The site considered here asks a binder to solve two chemical problems at once. A patch of leucine and phenylalanine side chains offers nonpolar surface to be covered, while arginines, a lysine and several polar groups around it must either find partners or stay in water. The target is a regulatory protein for the glycine cleavage pathway, from Gammaproteobacteria, and the sequence may represent only one domain. All structures and binding outcomes below are computed predictions, with no affinity measurement behind them.

The target sequence is: MSKRLPPLNALRVFDAAARHLSFTRAAEELFVTQAAVSHQIKSLEDFLGLKLFRRRNRSLLLTEEGQSYFLDIKEIFSQLTEATRKLQARSAKGGADGEFTTQFCHPVAGAQALQL

The starting design, a 72-residue minibinder, is: SNEELERLAQRFIRHFGSPEAKRAAERLLSFIRDPEVQEFFARRIEAALEAGDEEIGEITIRNAARYAKAQQ

Co-folded model of the target and the binder:
Amino acid sequence: MSKRLPPLNALRVFDAAARHLSFTRAAEELFVTQAAVSHQIKSLEDFLGLKLFRRRNRSLLLTEEGQSYFLDIKEIFSQLTEATRKLQARSAKGGADGEFTTQFCHPVAGAQALQL
Amino acid sequence: SNEELERLAQRFIRHFGSPEAKRAAERLLSFIRDPEVQEFFARRIEAALEAGDEEIGEITIRNAARYAKAQQ
């Protein structure tokens, strides 16, 4: 079996839907339709084999698994953002404070940088 | 502080839907340092109270307490 990551776009959608407890508001944040949000959440739940959301009295709530998963995903996204920011900060600081040289910040209109 | 977190969670569960439960939740959430996580739990607790869903309310407050304990 191949290494299995969940559908990554579905994780992005889940993060928004869990924060809003509303597929409509998640759709607004992500600039997609509510139907697209619903479809992505269904796809994620099918991949996981469990429900992340529950409806009660016209409210959308997170299940126990949904709350646990959201906190894990939030931490993962936070680490991804931090790793990205650290790389960007090193690029911006170039040879002043970083370990990187300005060579990476000055790809010679170079095909090499474009191929990364 | 772990004992206080547990006492607050139990007070929330016992008094679900009352002003006392809401105050207990607010005090428990004040232990969470990350404001984004604090707001996440606050919204889940509020939604459970509005829906009258005691099961989700209990799950939520226990998860918040667990999170607060783990961040220490």

The binder meets the target mainly through its third and fourth helices. Its Phe40 lies against the target's Leu62, Gln67, Phe70 and Leu71, and its Asp34 pairs with the target's Lys74. At the other end of the interface, binder Asp53 forms salt bridges with target Arg54 and Arg56. Each step makes one change to the running best, initially this design.

Tyr67Phe, in the binder's fourth helix, appears to have no effect on predicted binding. The change removes a hydroxyl group and keeps the aromatic ring. Neither residue makes a steady contact with the target, so there is no evident interaction to gain or lose, and tyrosine stays.

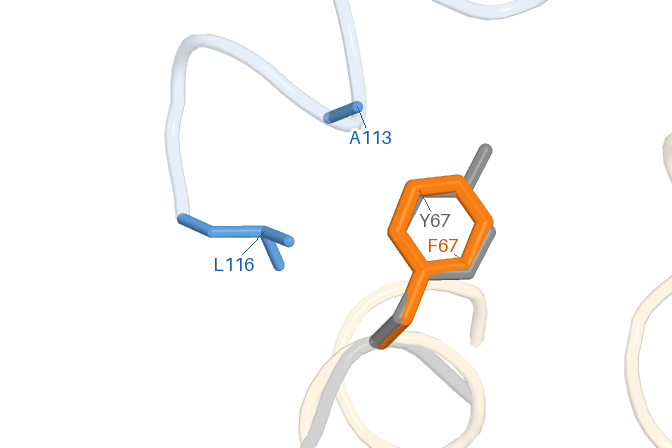
Tyr67Phe with target Ala113 and Leu116, the old binder overlaid on the new pose; in the close-ups the old side chain is gray, the new one orange and target residues blue. Throughout, dashed lines are the polar contacts of just the one model drawn; the discussion ignores those that don't recur across predictions.

Glu55Gln, in the same helix, leaves the binder's modelled hold on the target looser. The glutamate forms a salt bridge with target Arg54, and glutamine keeps its shape but lacks its charge. Losing that attraction is a plausible cause, although the variant cannot be placed on the target reliably enough to read its contacts.

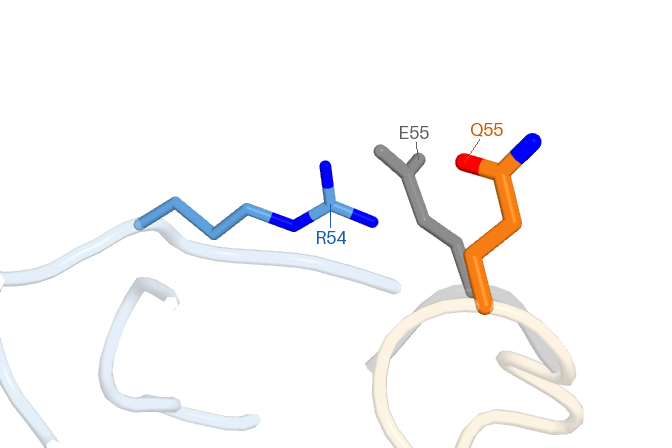
Glu55Gln with target Arg54.

On a first reading, Glu55Arg seems to hurt predicted binding. It replaces the partner of target Arg54 with a residue of like charge, which could add repulsion to the loss of the salt bridge. The binding geometry is again uncertain, so this remains an inference. Glu55 is retained.

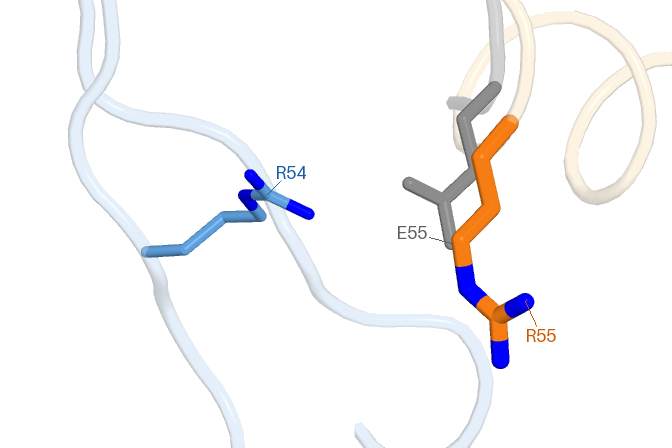
Glu55Arg with target Arg54.

The next change is Arg27Gln, in the second helix, and computed binding improves. Neither side chain touches the target consistently, though elsewhere binder Tyr67 now rests against target Leu71. Removing a positive charge may suit a site rich in basic residues, but the contacts at position 27 do not explain the gain. This variant becomes the running best.

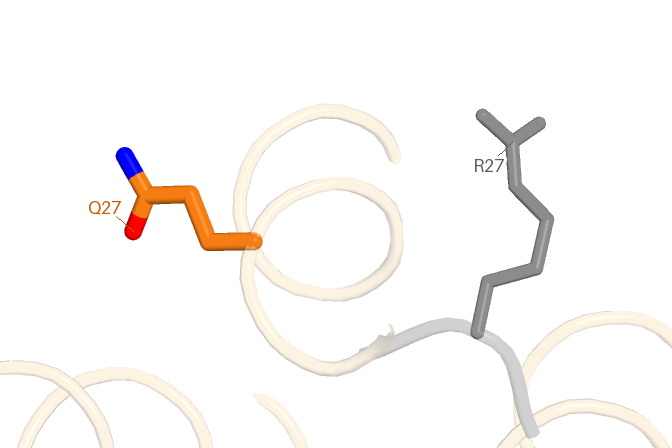
Arg27Gln, with the old binder overlaid on the new pose and no target residue near enough to draw.

Glu36Gln, in the third helix, is classed as neutral for predicted affinity. The glutamate both lies against target Lys74 and forms a salt bridge with it, whereas glutamine keeps only the close contact. This charge pair seems dispensable, perhaps because exposed charges are well served by water. The running best is unchanged.

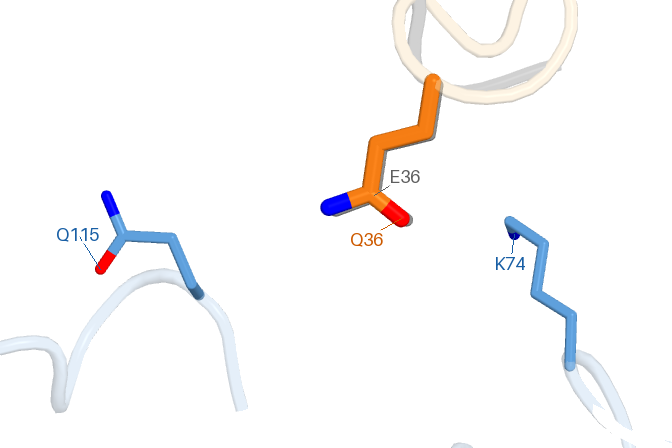
Glu36Gln with target Lys74 and Gln115.

Arg44Asn, also in the third helix, appears to improve modelled binding by a large margin. The arginine donates a hydrogen bond to the backbone of target Ala18 and lies across Leu21 and Leu62, while asparagine only grazes those leucines and Gln67. The gain therefore comes with less direct contact. A long, charged side chain may be costly to accommodate beside the leucines and close to target Arg19, and a smaller neutral one would relieve that cost. Asn44 is carried forward alongside Gln27.

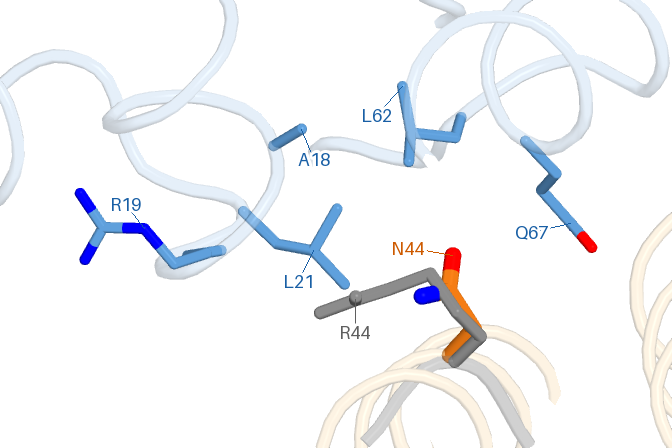
Arg44Asn with target Ala18, Arg19, Leu21, Leu62 and Gln67.

Asn63Phe, in the fourth helix, leaves the predicted hold as it was. A hydrogen bond to target Gln67 gives way to ring contacts with Gln67, Ser68 and Leu71, and binder Asn44 settles closer to Gln67. The added surface contact may roughly repay the lost polar bond. The running best keeps Asn63.

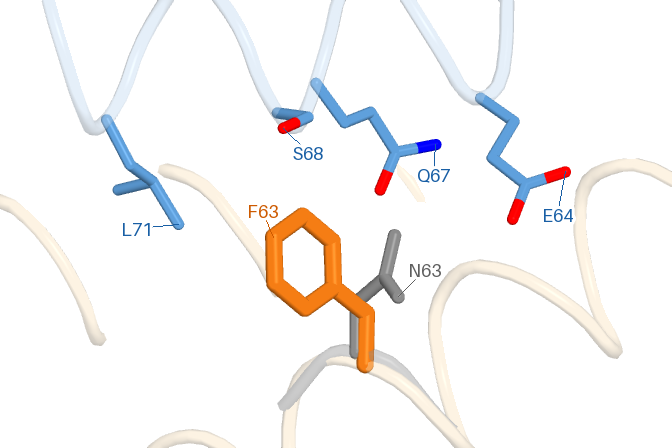
Asn63Phe with target Glu64, Gln67, Ser68 and Leu71.

Thr60Trp, one helical turn away, seems to hurt predicted binding severely. Threonine fits against target Gln67 and hydrogen-bonds to it. Tryptophan instead meets Leu21, Leu62 and Phe70, with the binder in a different pose. The indole probably cannot fit the space that threonine occupies, and its new hydrophobic contacts do not make up for the original arrangement. The change is discarded.

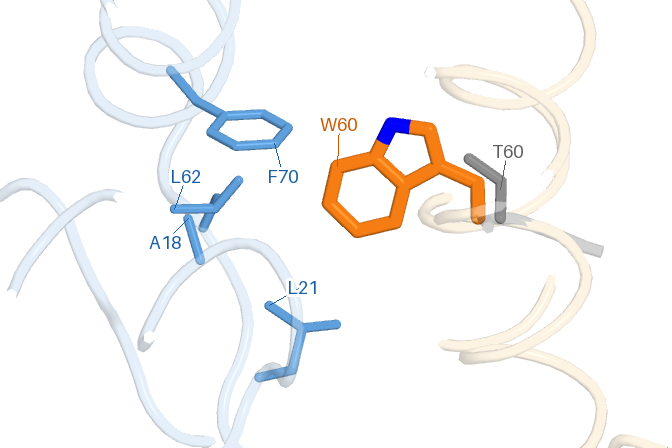
Thr60Trp with target Ala18, Leu21, Leu62 and Phe70, the old binder overlaid on the new pose.

With Phe40Val, in the third helix, computed binding holds. The ring spans target Leu62, Gln67, Phe70 and Leu71, whereas valine reaches Arg19 and Phe70. Its neighbours adjust: binder Glu36 exchanges close contact with Lys74 for a salt bridge to it and leans on Arg19, and binder Arg43 meets His20. These adjustments may offset the smaller hydrophobic surface. Phe40 remains.

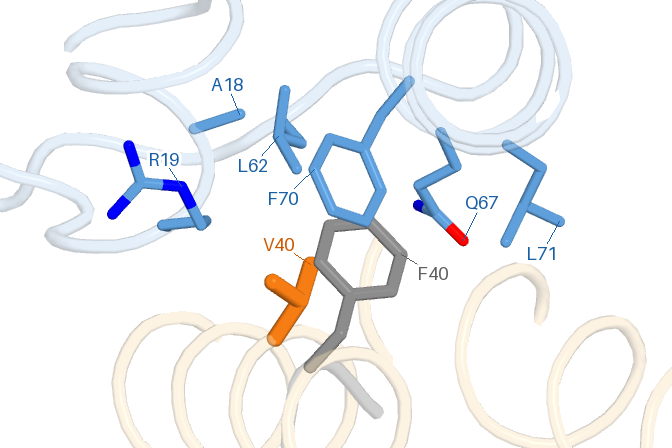
Phe40Val with target Ala18, Arg19, Leu62, Gln67, Phe70 and Leu71.

Ala51Glu, at the end of that helix, falls in the affinity-neutral class by prediction. Alanine touches target Arg56 and hydrogen-bonds through its backbone to Asn57. Glutamate lies along Arg56, Arg58 and Ser59, bonding to the backbone of Asn57, Arg58 and Ser59 and to the serine side chain. Binder Glu50 also gains a bond to Ser59. The richer network brings no advantage, possibly because it replaces equally good bonds to water, and it is not adopted.

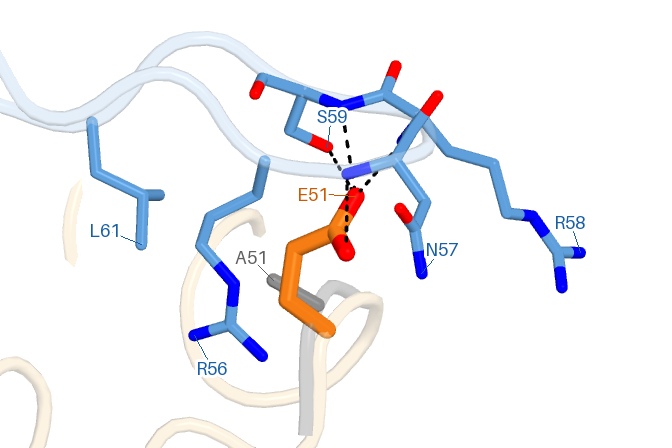
Ala51Glu with target Arg56, Asn57, Arg58, Ser59 and Leu61.

Glu54Pro, at the start of the binder's fourth helix, appears not to affect modelled binding. Neither residue has a lasting contact with the target. Proline is often tolerated in the first turn of a helix, where its missing amide hydrogen costs little, and that may apply here. The running best stands.

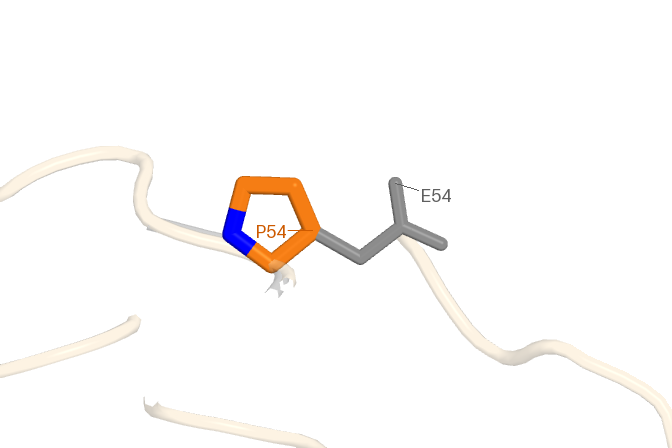
Glu54Pro, with no target residue near enough to draw.

Glu50Gln, late in the third helix, leaves the computed hold unchanged. Both side chains merely brush target Ser59, so the charge has little direct role. Elsewhere, binder Arg43 comes near the like-charged target Arg25 without an evident net penalty. Glu50 is kept.

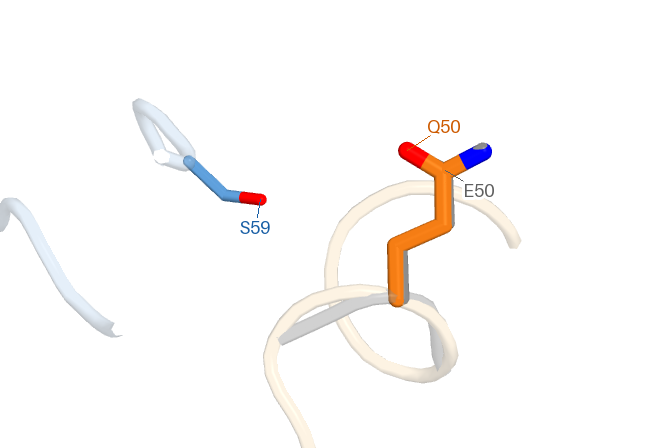
Glu50Gln with target Ser59.

Glu55Tyr seems neutral for predicted binding. The salt bridge to target Arg54 disappears, and the tyrosine hydrogen-bonds to target Glu64 instead. This qualifies the glutamine and arginine results, since a negative charge is evidently not essential here. The position may simply need a good polar partner, although the earlier variants were made before Gln27 and Asn44 were present. Glutamate stays.

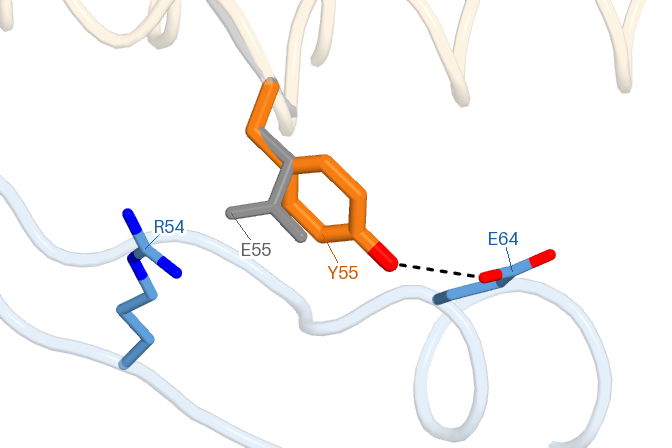
Glu55Tyr with target Arg54 and Glu64.

For Asn44Gln, the prediction is that binding holds. Where asparagine makes only glancing contacts, the longer amide reaches target Leu21 and restores the hydrogen bond to the Ala18 backbone, while binder Val37 and Phe40 lose touch with Leu71. Because glutamine makes that bond without a net penalty, arginine's drawback probably lies in its charge or greater length. Asn44 remains in place.

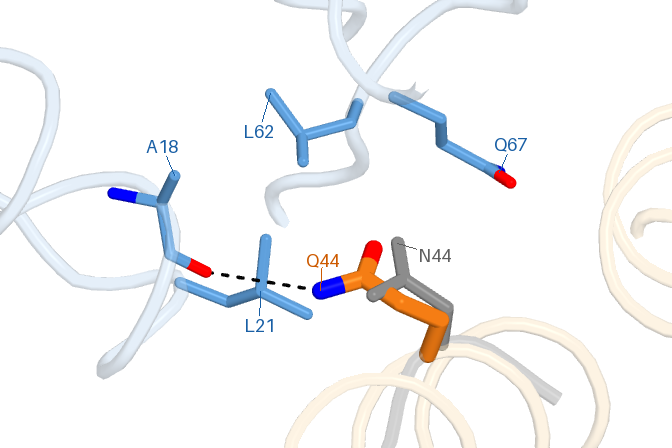
Asn44Gln with target Ala18, Leu21, Leu62 and Gln67.

Phe40Ile is likewise classed as neutral in the modelling. Isoleucine gives up target Leu62, Gln67 and Leu71, keeps Phe70 and adds Ala18 and Arg19. Binder Glu36 gains contact with Arg19 and Phe70 and a salt bridge to Lys74. As with valine, a branched aliphatic residue seems able to stand in for the ring, but it does not displace Phe40 from the running best.

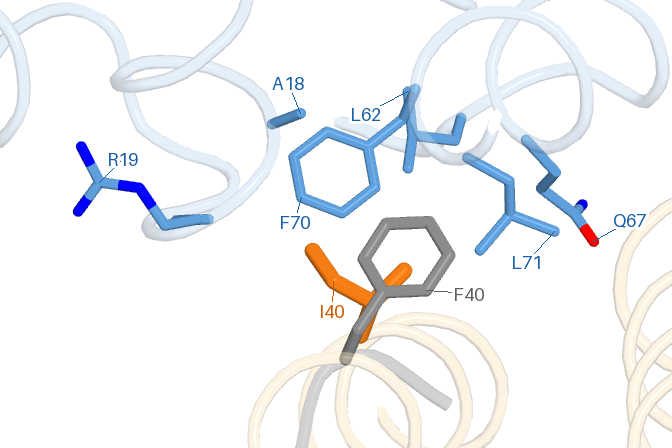
Phe40Ile with target Ala18, Arg19, Leu62, Gln67, Phe70 and Leu71.

Ile56Lys, in the fourth helix, appears to impair predicted binding. Isoleucine nestles against target Arg54, Leu61 and Thr63. Lysine finds a hydrogen bond to the Leu62 backbone but brings a positive charge close to Arg54, and the salt bridge from binder Glu55 to that arginine is lost. Repulsion and the loss of nonpolar contact probably outweigh the new bond, and Ile56 is retained.

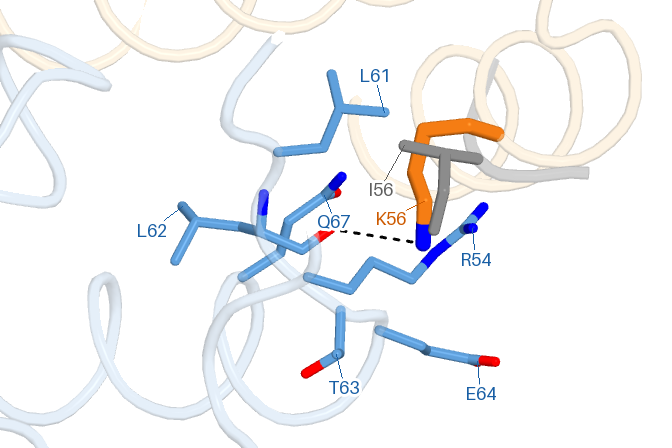
Ile56Lys with target Arg54, Leu61, Leu62, Thr63, Glu64 and Gln67.

Glu36Trp leaves the modelled hold looser. In the running best, this glutamate pairs with target Arg19 and lies against Lys74. Tryptophan contacts Phe70 and Lys74, but binder Val37 loses Leu71 and Lys74, and binder Tyr67 loses Leu71. Since glutamine was tolerated here, bulk that disturbs neighbouring contacts is a likelier cause than the missing charge. The change is set aside.

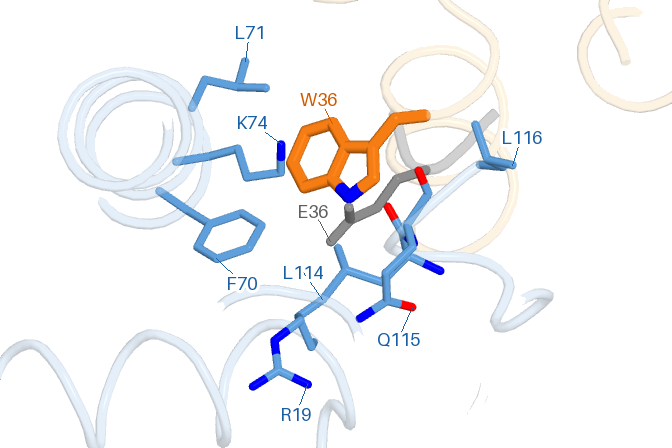
Glu36Trp with target Arg19, Phe70, Leu71 and Lys74 among the residues drawn.

Ser18Leu, in a binder loop, seems to help predicted binding. Neither residue contacts the target steadily, and binder Tyr67 loses its contact with target Leu71, so the interface offers no explanation. An effect on the binder's own fold is possible but unproven. Leu18 is carried forward.

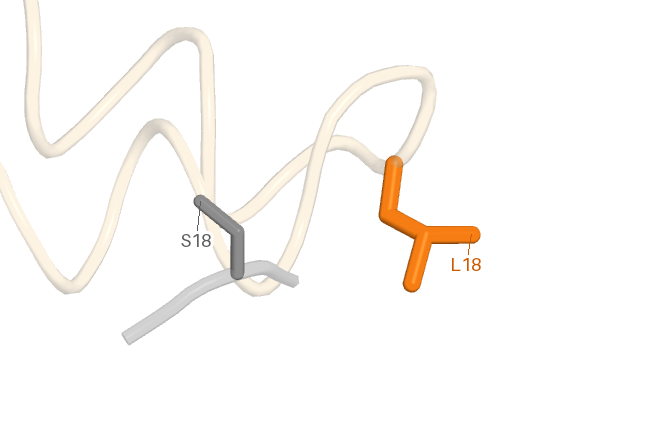
Ser18Leu, with the old binder overlaid on the new pose and no target residue near enough to draw.

The best design overall combines Ser18Leu, Arg27Gln and Arg44Asn. It is predicted to bind far better than the starting design, and its interface is modelled with confidence.

Its sequence is: SNEELERLAQRFIRHFGLPEAKRAAEQLLSFIRDPEVQEFFARNIEAALEAGDEEIGEITIRNAARYAKAQQ

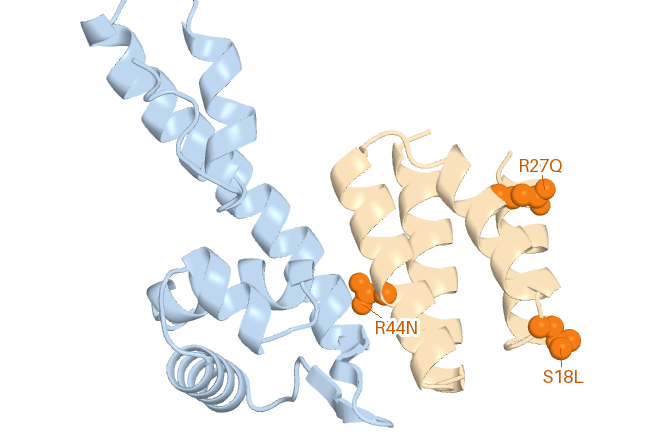
The final complex, with the target pale blue, the binder pale orange and the side chains that differ from the start shown as orange spheres.

For this target, the predictions favor a nonpolar centre flanked by well-placed polar groups. Binder Val37, Phe40 and Phe41 cover the surface around target Phe70 and Leu71, with valine or isoleucine also acceptable at position 40. Ile56 supplies a hydrophobic side chain against target Arg54 and Leu61. Target Gln67 is served by a small hydrogen-bonding residue at position 60 and by asparagine, or equally phenylalanine, at 63. Position 44 does best with a neutral amide.

Around this centre, binder Asp34 and Asp53 meet target Lys74, Arg54 and Arg56, and Arg43 bonds to the Arg19 backbone, though none of these binder residues is varied here. Position 55 favors glutamate paired with Arg54 or tyrosine bonded to Glu64, while glutamine fares worse. The predictions argue against positive charge at binder positions 44, 55 and 56, and against tryptophan at 36 or 60. Extra hydrogen bonds at the edge bring no expected gain, whereas Leu18 and Gln27 are favored for reasons that direct contacts do not reveal.